Interviewer: The target is ribosome-binding factor A from Afipia carboxidovorans.

Target sequence: MPRHSRGKSSSSASGASQRQLRVGELIRHAMADILAQGGVHDDTLAGHIITVPEVRMSPDLKLATVYVMPLGGHDTEAVLAALAHNKKFLRGEVAHRVNLKFAPELRFRVDERFDEAERIEKLLRTPAVQRDLNSDSDDNA

Starting binder sequence: SVDAQVEALVRHAKERGELKTAKQEEAYRKLARKALEVQRRLLAPKDGSLEAAARFKDDDGNPRGLRYRLRKLSDLFAQPQAEIRKQ

Here is the predicted structure of the unmutated complex.
């Protein structure tokens, strides 16, 4: 069971501080935006829609673990390698966008919780994503 | 820009031999644009501000939230379209 009890964000928390969570979310948004707009000159990255579901910060804010999942792509290893290859560029772009005094190191991981949840979701066959896609037609019109 | 990314996705799919007709190309372009738009909406805060994005909404799990919806989007983008194009 990869998920921890969500009610345990108390002081004993494993416990990203409010600052860690805030910085992580800012970096998540910056990374997702950079990748969605083709901001990296890399053929592998340009050929995939890469989502960034989560970024976790170390307690000292010097390391950002960036969890990624390429949409429609099966090339997760190649995407991870391409992200790591472009790490210095991405680090600079992120620091610029979020106005951080210290640019954190970036580490890229595939979102394994994404894969685990997919098994369960196949059994559920949830229409929620279908509605999201359909209402995007309405909402984005 | 999103437009530039859509064209890059189409070009790479053509280079891989996945899009062989203009009709397949047009269908893929529409799907890729929709997937990008849906992804950006799912990843952005509802208000669109960085302060709203700094909320710790996703740190305690989202069984029917962000990851779940992104996974379903990924499934819809990858498998049915690739299979259709192979025909």
């Amino acid at each position: 069971m990869p998920r921890h009890s969500r009610g345990k964000s108390s002081s004993s928390a494993s416990g990203a501080s409010q600052r860690q969570l805030r910085v992580g979310e800012l970096i998540r948004h910056a990374m997702a935006d950079i990748l969605a707009q083709g901001g990296v000159h890399d053929d592998t990255l340009a050929g995939h829609i890469i989502t960034v579901p989560e970024v976790r910060m170390s307690p000292d804010l010097k390391l950002a673990t960036v969890y990624v999942m390429p949409l429609g792509g099966h090339d997760t290893e190649a995407v991870l390698a391409a992200l790591a290859h472009n790490k210095k560029f991405l680090r600079g772009e992120v620091a610029h966008r979020v106005n951080l005094k210290f640019a954190p190191e970036l580490r890229f991981r595939v979102d394994e919780r994404f894969d685990e949840a997919e098994r369960i979701e196949k059994l559920l066959r949830t229409p929620a994503v279908q509605r999201d896609l359909n209402s995007d037609s309405d909402d984005n019109a | 820009s999103v437009d530039a990314q859509v064209e890059a996705l189409v070009r790479h799919a053509k280079e891989r031999g996945e899009l062989k007709t203009a009709k397949q190309e047009e269908a893929y372009r529409k799907l890729a644009r929709k997937a990008l738009e849906v992804q950006r909406r799912l990843l952005a805060p509802k208000d669109g501000s960085l302060e709203a994005a700094a909320r710790f909404k996703d740190d305690d799990g989202n069984p029917r939230g962000l990851r779940y919806r992104l996974r379903k989007l990924s499934d819809l983008f990858a498998q049915p379209q690739a299979e259709i194009r192979k025909q």

Designer: All structures and outcomes here are computed predictions, and real binding may differ.

Interviewer: What happens with His12Tyr, in the binder's first helix?

Designer: The swap is predicted to boost binding. Histidine lies against the target's Asp43, Ala46 and Gly47, while tyrosine trades Ala46 for Thr44 and His48, so the larger ring may cover this patch better. The binder shifts, and its Arg16 gains a salt bridge to target Asp75. This becomes the running best.

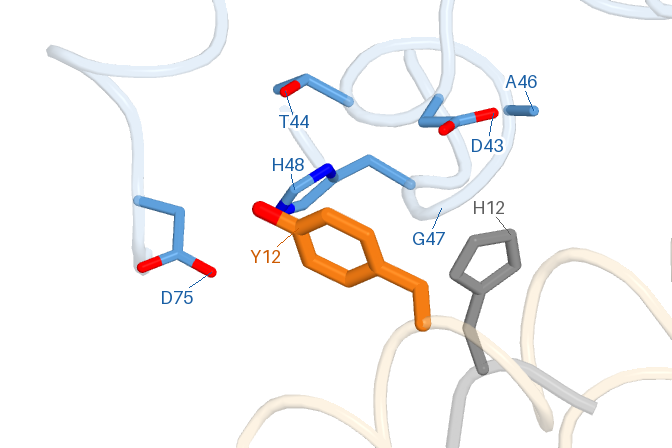
His12Tyr, with the old side chain gray, the new one orange and target residues, including Asp43, Thr44 and His48, blue. These views use one predicted model apiece and draw its polar contacts as dashes; the description keeps to bonds found in a majority of the models.

Interviewer: And Leu43Asn, in the second helix?

Designer: It is expected to enhance affinity, and it carries forward. Leucine rests on target Ala32. Asparagine keeps that contact and adds hydrogen bonds to the target's Arg28 and the backbone of its His29, suggesting that this site rewards a polar side chain.

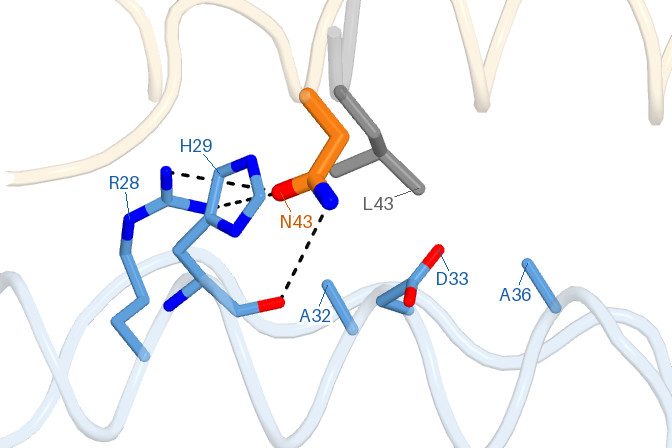
Leu43Asn beside target Arg28, His29 and Ala32.

Interviewer: What about Tyr68Lys, in the fourth helix?

Designer: The predicted effect is neutral, so the running best stands. Tyrosine only grazes target Phe114, whereas lysine meets target Ile120 and forms a salt bridge with Glu116. It also approaches the target's positive Arg119, which may cancel the gain.

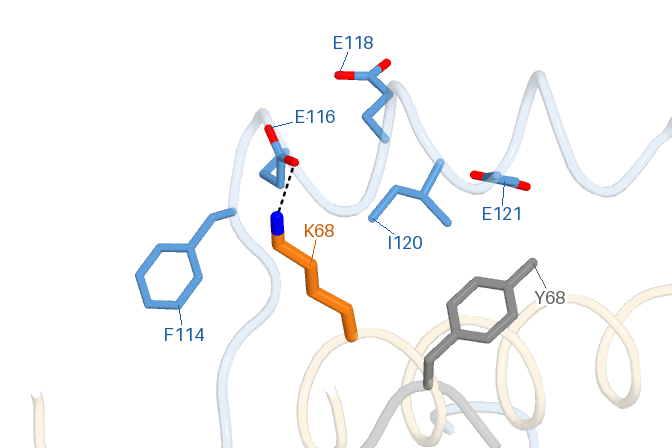
Tyr68Lys with target Phe114, Glu116 and Ile120.

Interviewer: How does Tyr12Leu fare?

Designer: That design is less likely to bind, by the model, so tyrosine stays. Leucine touches the same target residues as histidine did, missing Thr44 and His48, and binder Arg16 loses its salt bridge. A branched aliphatic side chain seems a poor substitute for the ring.

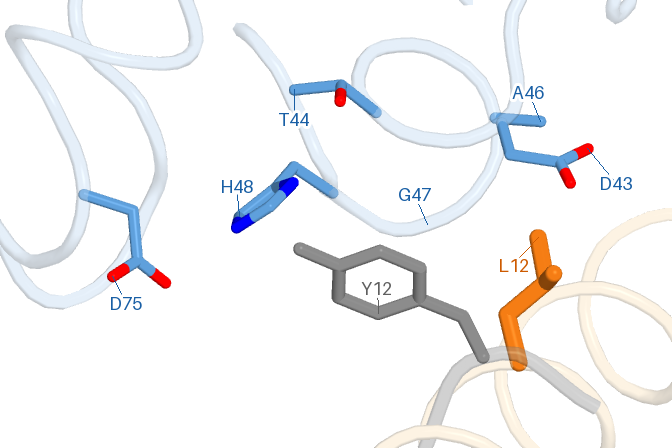
Tyr12Leu among target Asp43, Ala46 and Gly47.

Interviewer: What comes of Lys46Phe with Asp47Pro, in the loop after the second helix?

Designer: Together they are predicted to destabilize the complex, and neither is kept. Neither original residue holds a lasting contact, nor does the proline, and phenylalanine merely brushes target Glu25. The binder moves and its Asn43 leaves target Ala32, but the blame cannot be assigned to one swap.

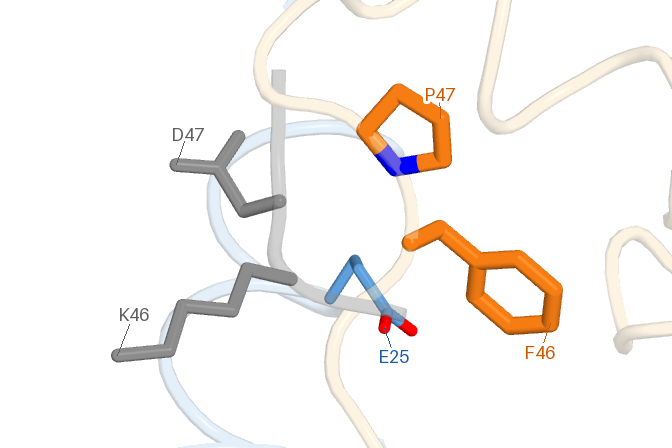
Lys46Phe and Asp47Pro with target Glu25, the old binder overlaid on the new pose.

Interviewer: And Pro45Asn in that loop, with Arg71Asn in the fourth helix?

Designer: This step is expected to reduce affinity sharply, and it is dropped. Position 45 goes from skimming target His29 to a backbone hydrogen bond with Arg28. Position 71 stays on target Phe114 but exchanges a salt bridge to Asp115 for a hydrogen bond to Glu118. Binder Arg16 loses its bridge too. Lost charge pairs and a floppier loop could both contribute.

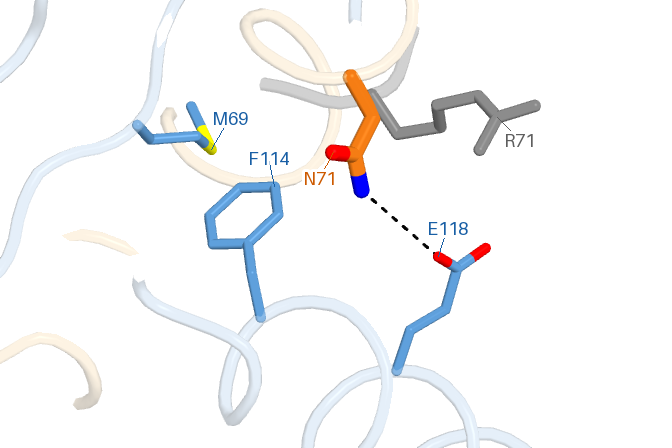
Arg71Asn near target Met69, Phe114 and Glu118, the old binder overlaid on the new pose.

Interviewer: What does Tyr12Arg do?

Designer: The predicted effect is strongly negative, so tyrosine remains. Arginine pairs with target Asp75 and keeps Gly47 and His48, but gives up Asp43 and Thr44. Farther away, binder Asn43 loses its bond to target Arg28. A new salt bridge apparently cannot replace the ring's coverage.

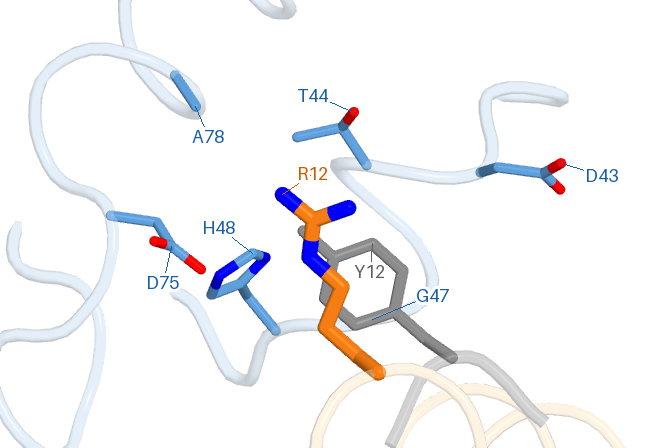
Tyr12Arg with target Asp43, Thr44, His48 and Asp75.

Interviewer: How about Gln5Arg, in the first helix, with Asp47Pro?

Designer: The pair is predicted to stabilize the complex, and both join the running best. Glutamine hydrogen-bonds to the target backbone at Gly38 and Ala46. Arginine, a longer donor well suited to carbonyls, reaches it at Ala36, Ala46 and His48. Binder Pro47 now settles against target Glu25, Leu26 and His29, where aspartate has no stable partner. Either swap or both could be responsible.

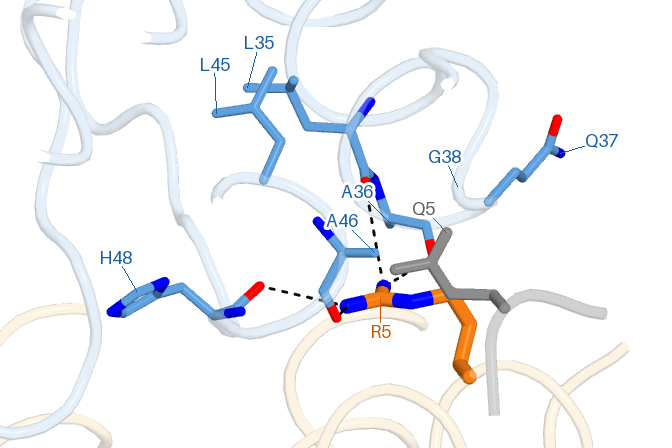
Gln5Arg beside target Ala36, Gln37, Ala46 and His48.

Interviewer: What follows from Tyr12His with Arg69Tyr, in the fourth helix?

Designer: Predicted binding is about the same, and neither is adopted. Histidine again contacts target Ala46 in place of Thr44 and His48, and position 69 loses its salt bridge to target Asp136. Binder Arg64 gains one to target Asp115, perhaps compensating. Tyrosine's advantage over histidine may therefore depend on context.

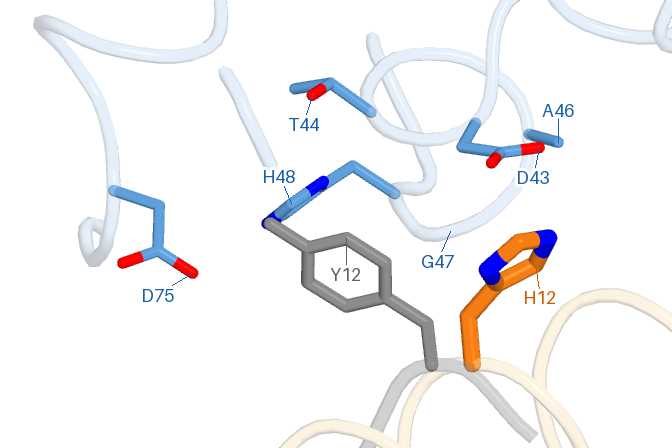
Tyr12His among target Asp43, Ala46 and Gly47.

Interviewer: And Tyr12Arg with Pro47Asp?

Designer: They are predicted to diminish binding, so the running best holds. Here arginine pairs with target Asp43 but lacks tyrosine's contacts with Thr44 and His48. Aspartate gives up proline's hold on target Glu25, Leu26 and His29. Either loss might matter.

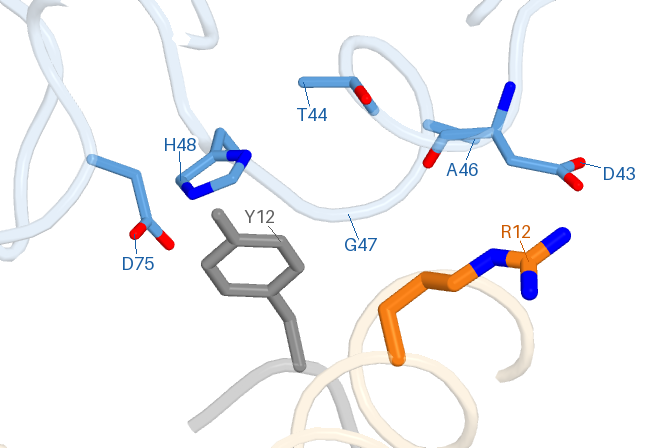
Tyr12Arg near target Asp43, Thr44 and Gly47.

Interviewer: What about Leu50Pro, in the third helix?

Designer: Expected affinity is essentially unchanged, and leucine stays. Neither side chain consistently touches the target. New contacts elsewhere, including binder Arg55 with target Glu25, bring no evident benefit.

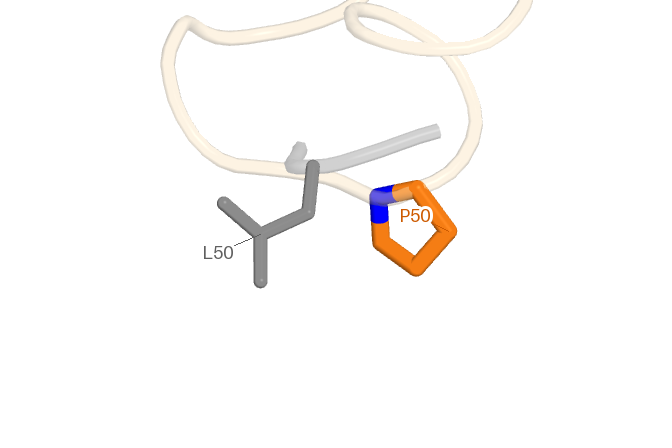
Leu50Pro, the old binder overlaid on the new pose, with no target residue near enough to draw.

Interviewer: How do the loop swaps Ala44Tyr and Pro47Leu turn out?

Designer: By the model, this variant is less likely to bind, and it is set aside. Alanine's faint contact with target His29 disappears, as does proline's patch around target Leu26. Neither larger replacement finds a steady partner, so extra bulk seems to offer little here.

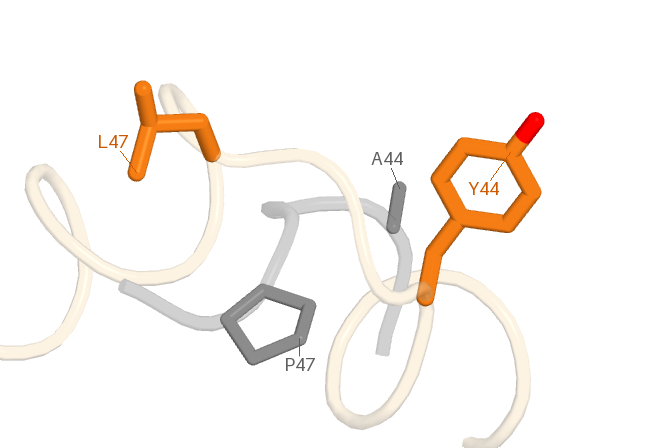
Ala44Tyr and Pro47Leu, the old binder overlaid on the new pose, with no target residue near enough to draw.

Interviewer: And Phe56Glu, in a loop, with Ser74Asp, in the fourth helix?

Designer: The complex is predicted to be about as stable, so neither is retained. Glutamate reaches target Ala141, where phenylalanine has no regular contact. Aspartate preserves serine's contact with target Leu71 and its hydrogen bond to the Gly72 backbone, while trading Met69 for Phe114. That similarity may explain the tolerance.

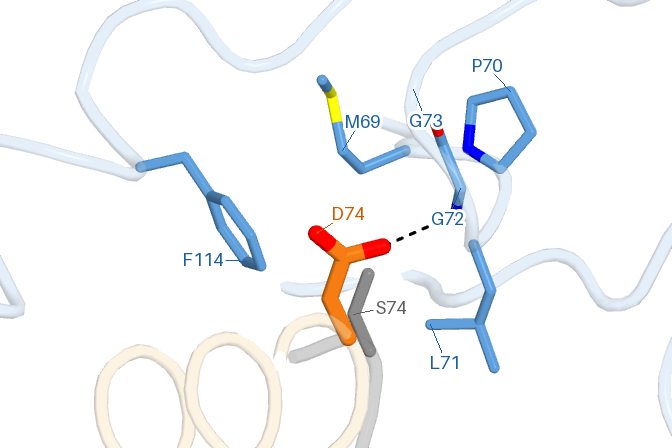
Ser74Asp with target Met69, Leu71, Gly72 and Phe114.

Interviewer: What does Asn43Met do?

Designer: It is expected to reduce affinity, so asparagine stays. Methionine lies against target Ala32 and Val52 and bonds to Arg28 through its own backbone, but the hydrogen bonds to target His29 vanish. As with leucine, hydrophobic contact appears to be worth less here than asparagine's polar bonds.

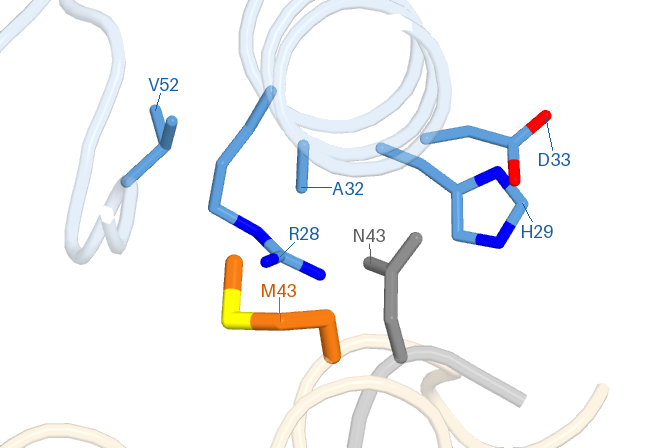
Asn43Met among target Arg28, His29, Ala32 and Val52.

Interviewer: What about Glu15Asp and Ala32Val, in the first and second helices?

Designer: The predicted effect is positive, and both carry forward. Alanine scarcely reaches target Ile49, while valine sits against it, a natural hydrophobic match. Neither acid at position 15 has a persistent target contact. Valine offers the clearer explanation, but the pose also moves and the swaps are not tested separately.

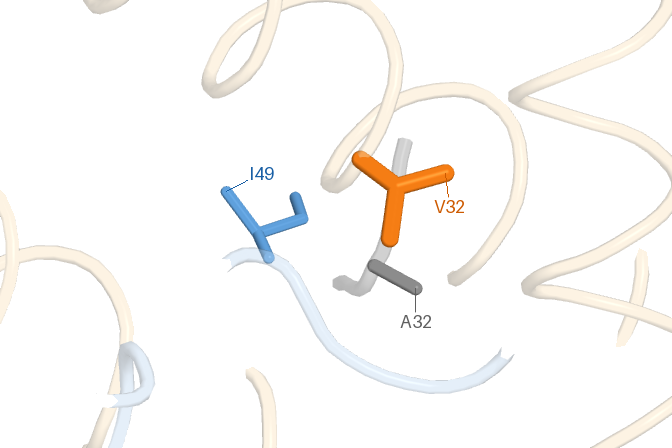
Ala32Val beside target Ile49.

Interviewer: How do Lys46Tyr and Phe56Tyr, both in loops, fare?

Designer: They are predicted to destabilize the complex and are left out. Binder Tyr46 leans on target Leu26 and His29, where lysine only skims His29, and position 56 loses a light touch on target Glu25. Binder Asn43 loses part of its hold on target His29, which may outweigh the new loop contacts.

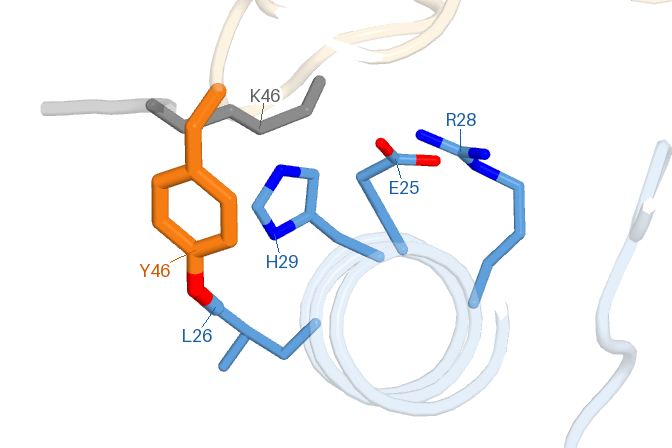
Lys46Tyr with target Glu25, Leu26 and His29.

Interviewer: And Leu9Val, in the first helix?

Designer: The design is about as likely to bind, by the model, and leucine remains. Leucine spans target Gly47, His48 and Ile49, while the shorter valine reaches only Gly47. Binder Asn43 gains a hydrogen bond to target Asp33, but the contacts do not clearly explain the tie.

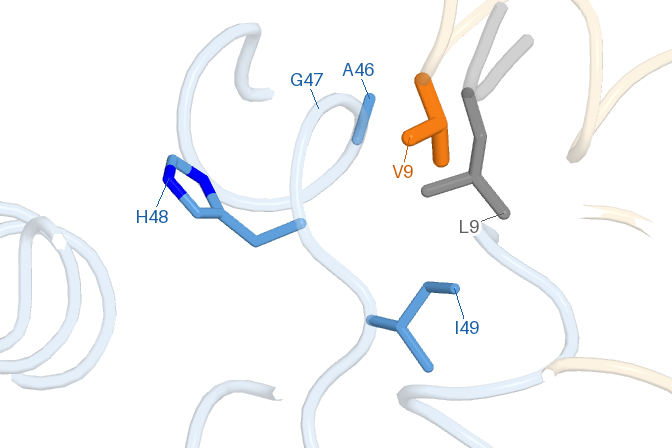
Leu9Val near target Gly47, His48 and Ile49.

Interviewer: What happens with Gln81Met, in the fourth helix?

Designer: No real change in affinity is expected, so glutamine stays. It only brushes target Leu71, Gly72 and His74, and methionine makes no lasting contact, which suggests a peripheral position.

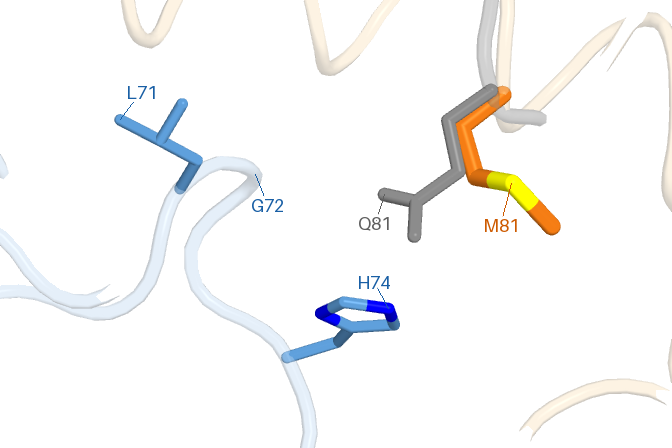
Gln81Met with target Leu71, Gly72 and His74.

Interviewer: Which design is best overall?

Designer: The one carrying Gln5Arg, His12Tyr, Glu15Asp, Ala32Val, Leu43Asn and Asp47Pro. By the model, it is far more likely to bind than the start, and its interface is predicted with confidence.

Final sequence: SVDARVEALVRYAKDRGELKTAKQEEAYRKLVRKALEVQRRLNAPKPGSLEAAARFKDDDGNPRGLRYRLRKLSDLFAQPQAEIRKQ

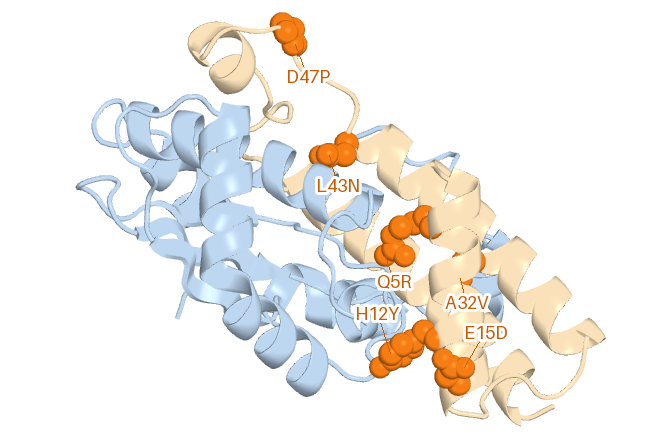
The whole final complex, with the target pale blue, the binder pale orange and the changed side chains as orange spheres.

Interviewer: What does this target want from a binder?

Designer: The predictions favor an aromatic ring, preferably tyrosine, at binder position 12, over target Asp43, Thr44, Gly47 and His48. At position 43 they favor a compact amide bonding to target Arg28 and His29. Single swaps support both choices.

Paired swaps give weaker support to arginine at binder position 5 for the target backbone, valine at 32 against target Ile49, and proline at 47, although that proline also appears in a losing pair and is not among the final design's main contacts.

Around these, the binder's hydrophobic Leu9, Leu36, Leu70, Leu73 and Phe77 cover the target's Ile49, Thr51, Pro53 and Leu71. Binder Gln39 and Ser74 hydrogen-bond to the target backbone, and binder Arg16 and Arg67 pair with target Asp75 and Asp111, respectively. Most of these positions are never varied, so their importance is inferred from the modelled structure.

The predictions disfavor leucine or arginine at binder position 12, leucine or methionine at 43, the combination of Pro45Asn and Arg71Asn, and the pairs that put bulky rings into the loop at 44 or 46. A new contact is no guarantee of better predicted binding, especially when established ones are lost along with it.